# An antibody Fv against an ASCH domain protein

The starting design is an antibody Fv that meets its target, an ASCH domain-containing protein from Pseudomonadota, mainly across two surface loops.

Target sequence: MPLKVIQFWSYSTGDNTLLERVLAGKKRAIVSRLHSQRPGTIDPRHFSVGEEAMVQDAQQRLRGRIRVTDIYQAAFAAIPEKLWQAEGCCDAEHLQAVMRHGWPDELLDEDYVFLAMHFELVEVISD

Starting heavy and light chains: VH: DVKLVESGGGLVKPGGSLKLSCAASGFTISSYHMSWVRQTPEKRLEWVAIINKSDGRTYYSDSVKGRFTISRDNAKNTLYLQMSSLKSEDTAMYYCTRLGSEGSLGGALDYWGQGTSVTVSS VL: DIQMTQSPASLSASVGETVTITCRASGNIDDYLAWYQQKQGKSPQLLVYNANNLADGVPSRFSGSGSGTQYSLKINSLQPEDFGSYYCQHTDGARRTFGGGTKLEIK

Structure prediction before any mutation:
Amino acid sequence: MPLKVIQFWSYSTGDNTLLERVLAGKKRAIVSRLHSQRPGTIDPRHFSVGEEAMVQDAQQRLRGRIRVTDIYQAAFAAIPEKLWQAEGCCDAEHLQAVMRHGWPDELLDEDYVFLAMHFELVEVISD
Amino acid sequence: DVKLVESGGGLVKPGGSLKLSCAASGFTISSYHMSWVRQTPEKRLEWVAIINKSDGRTYYSDSVKGRFTISRDNAKNTLYLQMSSLKSEDTAMYYCTRLGSEGSLGGALDYWGQGTSVTVSS
Amino acid sequence: DIQMTQSPASLSASVGETVTITCRASGNIDDYLAWYQQKQGKSPQLLVYNANNLADGVPSRFSGSGSGTQYSLKINSLQPEDFGSYYCQHTDGARRTFGGGTKLEIK
Repeated sequence: MPLKVIQFWSYSTGDNTLLERVLAGKKRAIVSRLHSQRPGTIDPRHFSVGEEAMVQDAQQRLRGRIRVTDIYQAAFAAIPEKLWQAEGCCDAEHLQAVMRHGWPDELLDEDYVFLAMHFELVEVISD
Repeated sequence: DVKLVESGGGLVKPGGSLKLSCAASGFTISSYHMSWVRQTPEKRLEWVAIINKSDGRTYYSDSVKGRFTISRDNAKNTLYLQMSSLKSEDTAMYYCTRLGSEGSLGGALDYWGQGTSVTVSS
Repeated sequence: DIQMTQSPASLSASVGETVTITCRASGNIDDYLAWYQQKQGKSPQLLVYNANNLADGVPSRFSGSGSGTQYSLKINSLQPEDFGSYYCQHTDGARRTFGGGTKLEIK
């Protein structure tokens, strides 16, 4: 089977900031809504632990390869240390603020559950 | 029994202001996301505003953002909608609503008040 | 925002008939869809949540179905008390748009 292709760019068109953090090893996880996903966003429900995927930039160029290491549900009120560390945050409250900024229309509260997917960088494709 | 009772509607000129109230009983208002929904004279339903149960963060439809403010007084168990800079298109029946918990009702609007009428006319 | 397109806008039917109302979302809403009934002169009431779950006290002749962008409300063996208007709403996040409504009238 061909590897899945995913994008780590922000919702800003053409912005590769998140991808560059992944390629630098500074971002080793993503958070995603438990339910409906917008087209082009990463859906952890479609991945398996141990699965590899190609990483694409906003210009659709392949930039690297990752391996999924963990997928789990997490609570907004109880963000695991391993998750905010993998996102490059300094604590749980920092990741909460990042989530509020990235999901301005989401009803985030102490009962909110979301998906976390951890990964490791296997290969960087130089261009 | 869960009950939501709206008040404060009336006739107002364009550019005017009104404050709607919704008295809640049978539950603690801060334990649920609360919302205002309006029904136009053409019978269309439009969401207006939501207030988050825990932190009180607010959300507004684009049509009212900057003009309306949703708020609550937990001690009085009362939800409010402060409306300013009213336009003729704000004419509607205004309903106070409660969002059901996601685990039990998918966040659907499980209780509605009887509504309070707002007419914006010269 | 997700736009909800509801059809038909009006529908006439006789007691005992089966009717179906449809609702289409402009993007995938993952079954986060509710149906409401509004009887003449009353406020809306919840009928269905999460696309296919009946709210408490709703008769079993009502059923919701669908997935992705396409959803339906079916009323089997229509009763006199079922007249009124029906609305769908997506329930994903804060920006919760409604369908345009369907007025159900007795033939």

Structures here are modeled, so every effect on binding is a prediction and none is a measurement. Numbering is sequential along each chain and follows no antibody scheme. Binder residues are labeled heavy or light; all others belong to the target.

The heavy chain, helped by light CDR3, covers the acidic loop from Asp105 to Asp111, which also presents hydrophobic Leu107. The light chain holds the loop from Arg33 to Ser36 and nearby Arg45. Each round makes one or more swaps in the reference, the best design so far.

## Heavy CDR2 and light CDR3

Round 1 puts glutamine in place of heavy Ser54, alanine in place of light Gly93 and phenylalanine in place of light Ala94. The variant is predicted to lose much affinity. Heavy Ser54 hydrogen-bonds to Glu110 in the reference, and both light residues sit by Asp105 and Leu107. Larger side chains may crowd these sites, but the variant has no reliable pose to show it.

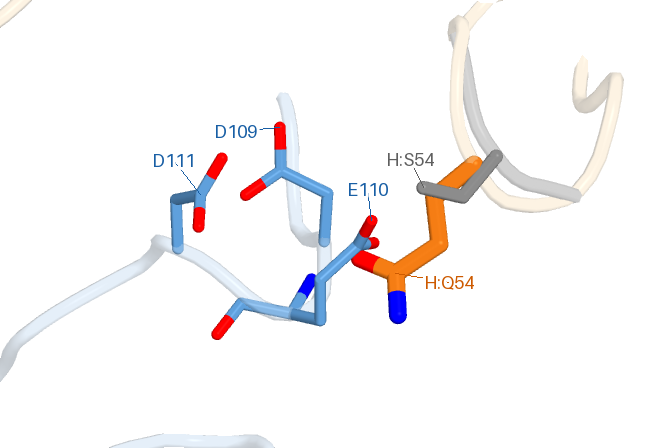
Glutamine in place of heavy Ser54, overlaid on the reference pose near Asp109, Glu110 and Asp111, with the old side chain gray, the new orange and target residues blue. In every panel, a dashed line is a polar contact in that particular model; a bond that most other predictions lack is treated as absent in the text.

Round 2 tries glycine in place of heavy Asp55, asparagine in place of light Tyr32 and glutamate in place of light Asp92. The predicted effect on binding is unfavorable. Glycine cannot keep the salt bridge to Arg100, and the light swaps alter side chains touching His35. The new contacts are uncertain.

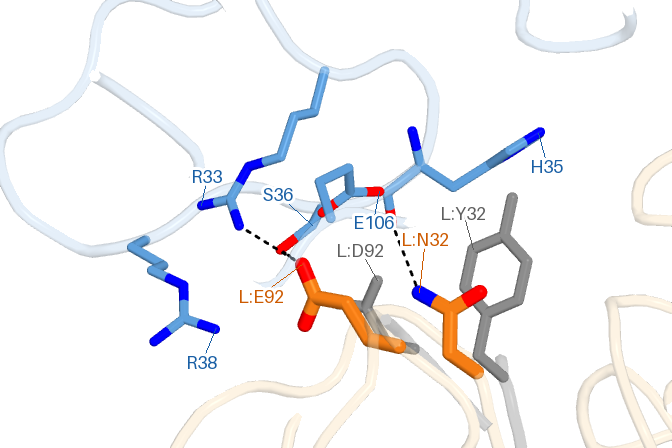
Light Glu92 and light Asn32, with Arg33, His35 and Ser36.

Round 3 has lysine in place of heavy Arg57, glutamate in place of light Asp30 and leucine in place of light Asp92. After these swaps, the binder is expected to bind more loosely. Heavy Lys57 trades contact with Arg100 for a bond to the Pro104 backbone, and light Glu30 still pairs with Arg45. Light Leu92 rests against His35 but gives up the Arg33 salt bridge and hydrogen bonds to His35 and Ser36, a plausible cost.

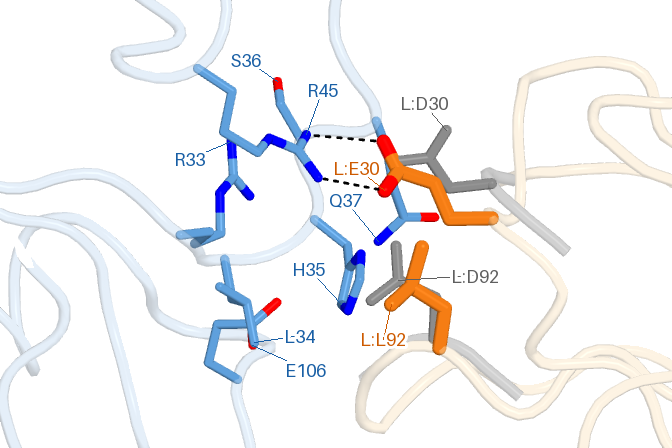
Light Glu30 and light Leu92, with Arg33, His35, Ser36 and Arg45.

Round 4 puts lysine in place of heavy Tyr59. Its predicted binding falls far short of the reference. The tyrosine lies against Asp105 and Leu107 and hydrogen-bonds to the Glu106 backbone. Lysine finds no dependable pose, suggesting that a complementary charge cannot replace the ring and hydroxyl.

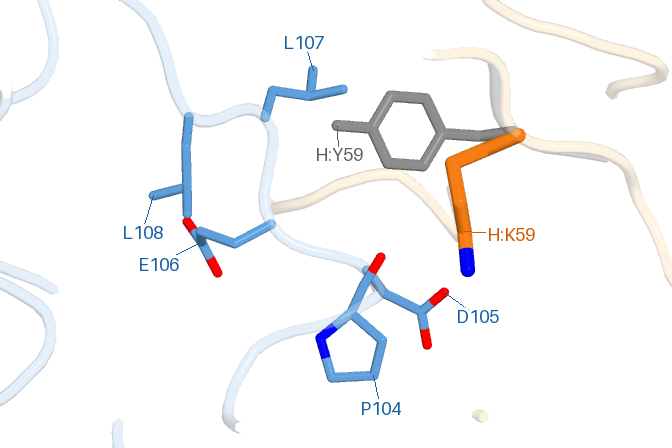
Lysine in place of heavy Tyr59, overlaid on the reference pose near Asp105, Glu106 and Leu107.

Round 5 combines valine in place of heavy Tyr59, histidine in place of heavy Glu102 and asparagine in place of light Asp92. Predicted affinity drops. Heavy Glu102 has no steady contact to lose, but the other swaps remove the ring over Leu107 and the charge facing Arg33. The model cannot place this variant with confidence.

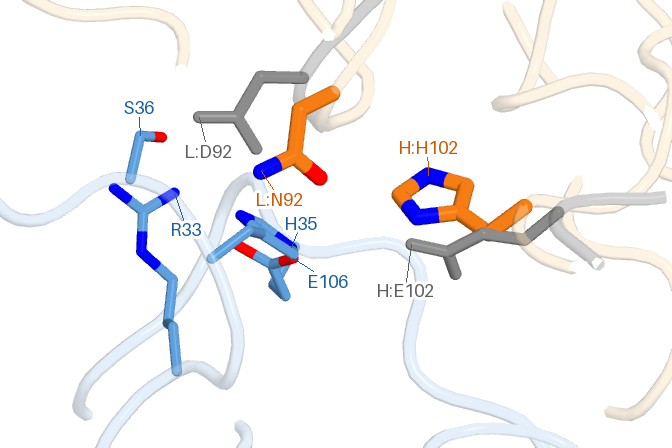
Light Asn92 and heavy His102, overlaid on the reference pose with Arg33, His35, Ser36 and Glu106.

## Around the acidic loop

Round 6 introduces glutamine in place of heavy Leu99, aspartate in place of light Asn28 and leucine in place of light Arg95. The computed effect is strongly unfavorable. The first two positions only graze Leu107 and Ser36, respectively, whereas light Arg95 pairs with Asp105. Losing that salt bridge may matter, though no clear pose emerges.

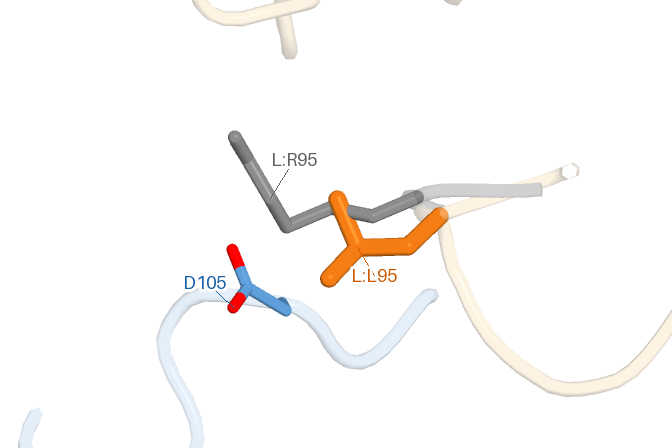
Leucine in place of light Arg95, with Asp105.

Round 7 puts valine in place of heavy Asn52, tryptophan in place of heavy Ser54 and glycine in place of light Arg95. The binder is then expected to bind far more loosely. The original side chains make polar contacts with the Leu108 backbone, Glu110 and Asp105, respectively. The replacements seem ill suited to those roles, and the pose is unresolved.

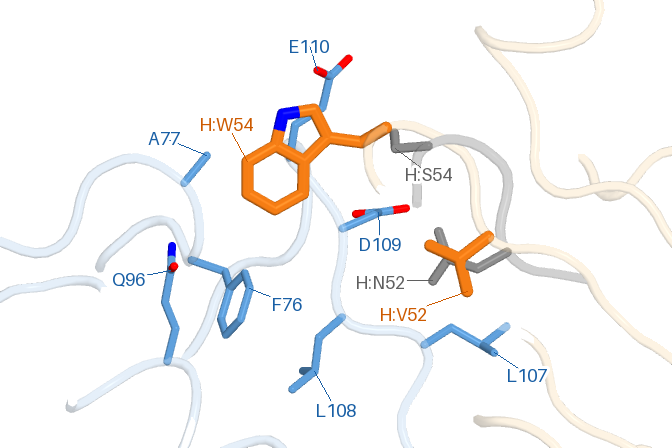
Heavy Trp54 and heavy Val52, with Leu108, Asp109 and Glu110.

Round 8 tests aspartate in place of heavy His33, arginine in place of heavy Lys53 and glutamine in place of heavy Arg57. In prediction, it greatly underperforms the reference. Heavy His33 and heavy Lys53 both engage Asp109, so a new carboxylate there could be repelled. Without a trustworthy pose, this remains an inference.

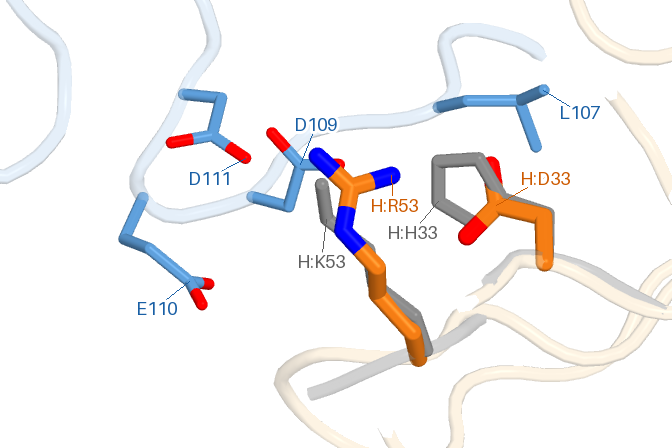
Heavy Arg53 and heavy Asp33, overlaid on the reference pose near Leu107, Asp109 and Asp111.

Round 9 puts asparagine in place of heavy His33 and arginine in place of both heavy Glu102 and heavy Gly107. The variant gains greatly in predicted affinity and becomes the reference, carrying all three swaps forward. Heavy Asn33 keeps the hydrogen bond to Asp109. Where glycine made no steady contact, heavy Arg107 forms a salt bridge with Asp109 and bonds to the Leu107 backbone. Heavy Arg102 has no stable partner. Added positive charge plausibly suits this acidic loop, although no swap is isolated.

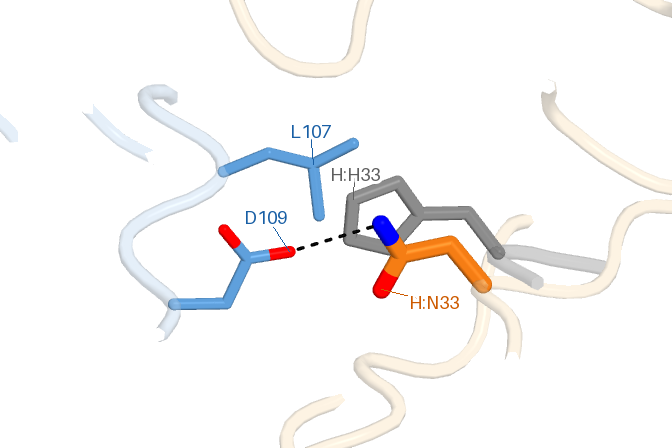
Asparagine in place of heavy His33, with Leu107 and Asp109.

## The light chain loops and heavy CDR3

Round 10 uses glutamine in place of both heavy Asn52 and heavy Ser54, and asparagine in place of light Asp30. The modeled effect is unfavorable for binding. Heavy Gln52 still bonds to the Leu108 backbone, but heavy Gln54 lets go of Asp109 and Glu110. Neutral light Asn30 loses the Arg45 salt bridge and the Ser36 backbone bond. Either site could be responsible.

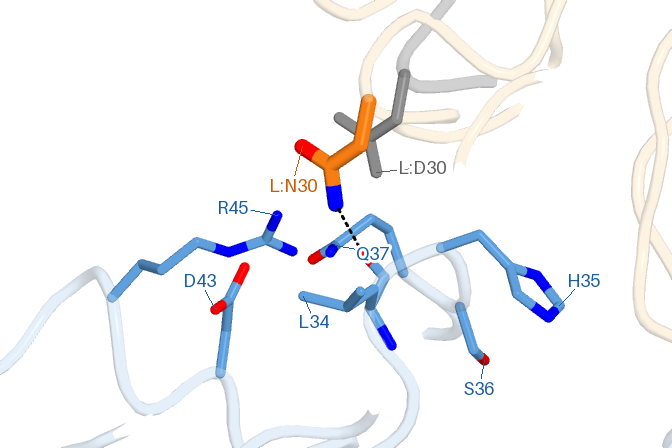
Asparagine in place of light Asp30, with His35, Ser36 and Arg45.

Round 11 puts glutamate in place of light Gly93. After this swap, predicted binding is far looser. Glycine only brushes the target, while glutamate pairs with Arg33 but also approaches Glu106, and light Asp30 loses its Ser36 bond. Repulsion and added bulk probably outweigh the new salt bridge.

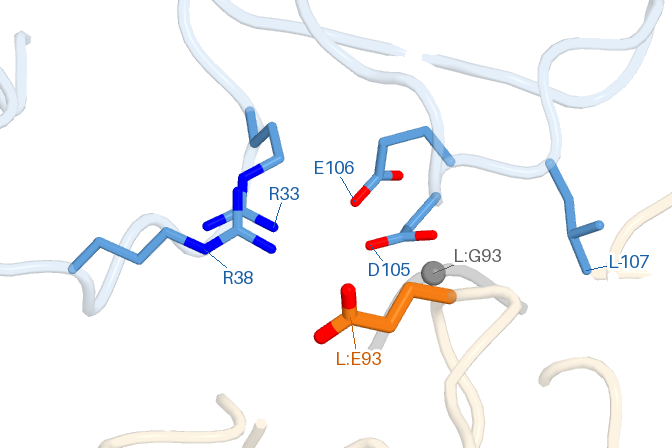
Glutamate in place of light Gly93, with Arg33, Asp105 and Glu106.

Round 12 brings leucine in place of heavy Gly103, serine in place of heavy Leu105 and glutamine in place of light Tyr32. Its predicted binding outperforms the reference, and it becomes the new one. Light Gln32 lies against His35 as tyrosine did. Neither heavy position holds the target before or after, but heavy Arg102 now bonds to Asp111 and rests on Val113, while heavy Lys53 releases Asp111. The swaps may help by reshaping heavy CDR3.

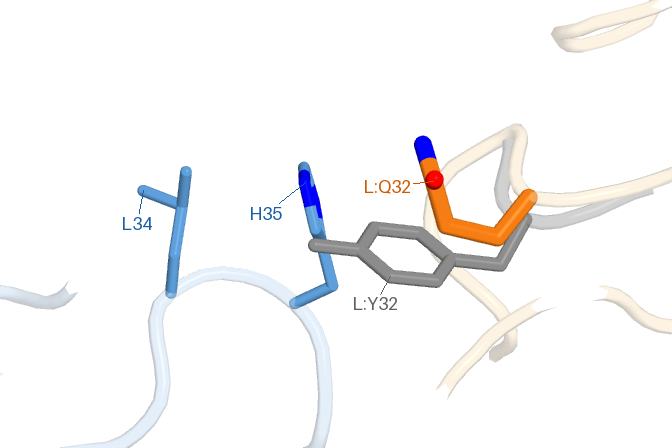
Glutamine in place of light Tyr32, with Leu34 and His35.

Round 13 puts histidine in place of heavy Arg102. The variant is predicted to lose affinity. The position's contacts with Asp111 and Val113 disappear, although heavy Lys53 regains Asp111. Arginine's reach and charge appear to suit this edge of the site.

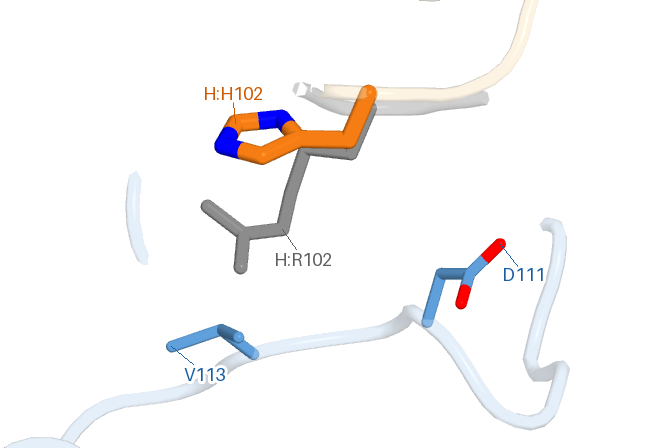
Histidine in place of heavy Arg102, with Asp111 and Val113.

Round 14 tries tyrosine in place of heavy Lys53, valine in place of heavy Ser101 and isoleucine in place of heavy Arg107. The predicted effect is very unfavorable. Heavy position 101 skims Asp111 either way, but the salt bridges from heavy Lys53 to Glu110 and heavy Arg107 to Asp109 vanish, and the pose shifts. Uncharged replacements probably leave these carboxylates poorly matched.

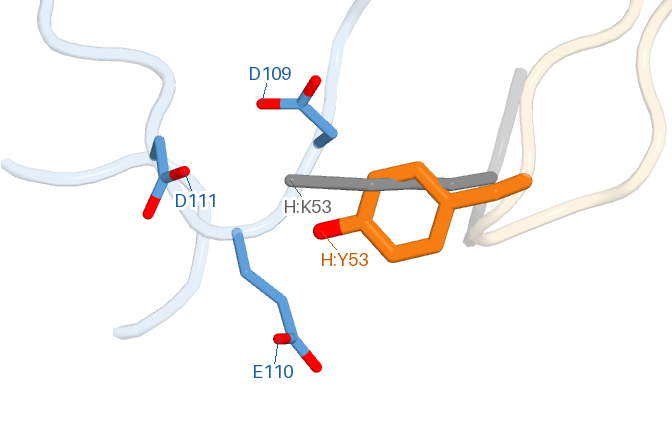
Tyrosine in place of heavy Lys53, with Asp109, Glu110 and Asp111.

Round 15 puts alanine in place of light Ile29. The binder is then expected to bind tighter, and this variant becomes the reference. Isoleucine had no steady contact, and alanine only grazes Ser36. Elsewhere, heavy Ile50 and heavy Arg107 settle against Leu107 and heavy Tyr59 against Glu106, while some light chain contacts lapse. The benefit seems indirect, and the contacts do not fully explain it.

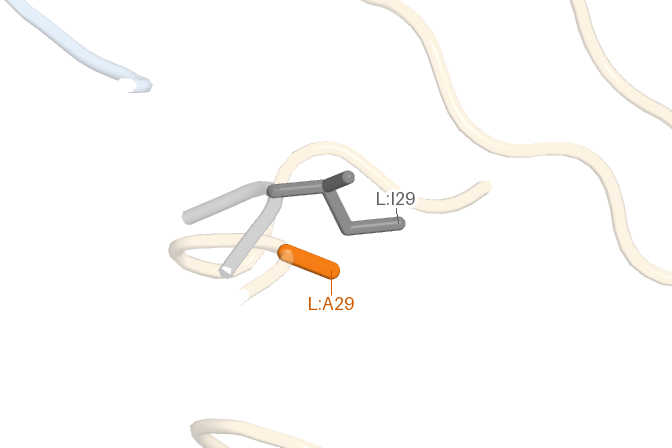
Alanine in place of light Ile29, with no target residue near enough to draw.

Round 16 combines glycine in place of heavy Asp55, glutamine in place of heavy Ser101 and glutamate in place of light Asp92. Its computed binding underperforms the reference. Heavy Gln101 still skims Asp111, but heavy Gly55 loses Arg100, and light Glu92 loses the salt bridges to Arg33 and Arg38. Keeping a charge may not suffice when its reach changes.

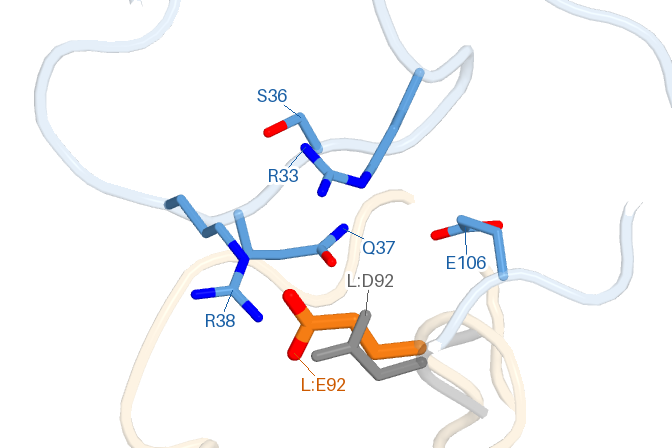
Glutamate in place of light Asp92, with Arg33, Arg38 and Glu106.

Round 17 puts glutamate in place of light Asp30. The variant roughly keeps its predicted affinity, and the reference stays unchanged. Glutamate preserves the contacts with His35, Ser36 and Arg45, so either acid appears to fit.

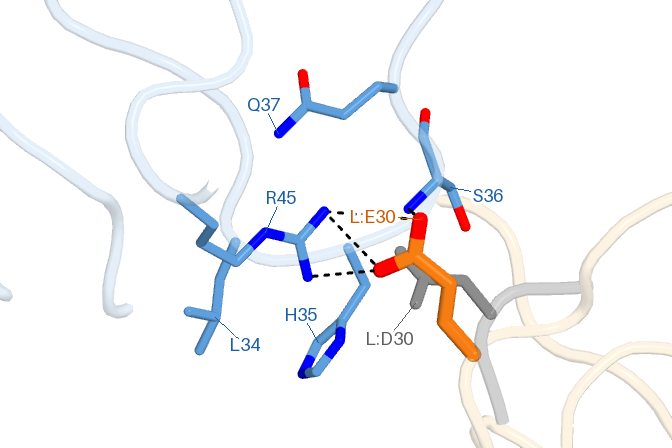
Glutamate in place of light Asp30, with His35, Ser36 and Arg45.

## The whole interface

The best design is that of round 15, with a confidently modeled interface and far better predicted binding than the start. It carries heavy Asn33, Arg102, Leu103, Ser105 and Arg107, and light Ala29 and Gln32.

Final heavy and light chains: VH: DVKLVESGGGLVKPGGSLKLSCAASGFTISSYNMSWVRQTPEKRLEWVAIINKSDGRTYYSDSVKGRFTISRDNAKNTLYLQMSSLKSEDTAMYYCTRLGSRLSSGRALDYWGQGTSVTVSS VL: DIQMTQSPASLSASVGETVTITCRASGNADDQLAWYQQKQGKSPQLLVYNANNLADGVPSRFSGSGSGTQYSLKINSLQPEDFGSYYCQHTDGARRTFGGGTKLEIK

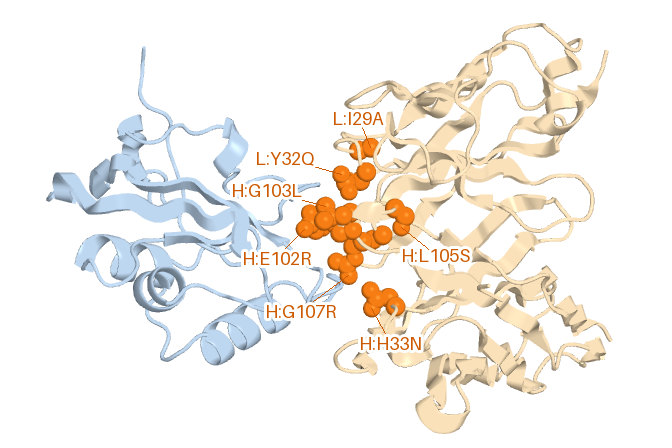
The final complex, with the target pale blue, the binder pale orange and side chains that differ from the start as orange spheres.

The predictions favor basic and small polar side chains along the acidic loop: heavy Arg107, Lys53, Asn33 and Ser54 around Asp109, heavy Asn52 at the Leu108 backbone, and heavy Arg102 by Asp111 and Val113. Heavy Tyr59 and Ile50 give Leu107 a hydrophobic partner. The target's arginines call for acids: heavy Asp55 at Arg100, light Asp92 at Arg33 and Arg38, and either acid at light position 30 for Arg45. Light Gln32 offers His35 a polar partner, and small residues suit light positions 29 and 93.

Single swaps argue against lysine at heavy position 59, histidine at heavy position 102 and glutamate at light position 93. With less certainty, since these came in combinations, the predictions also discourage enlarging heavy Ser54, replacing light Asp92 or removing the positive charges that face the acidic loop.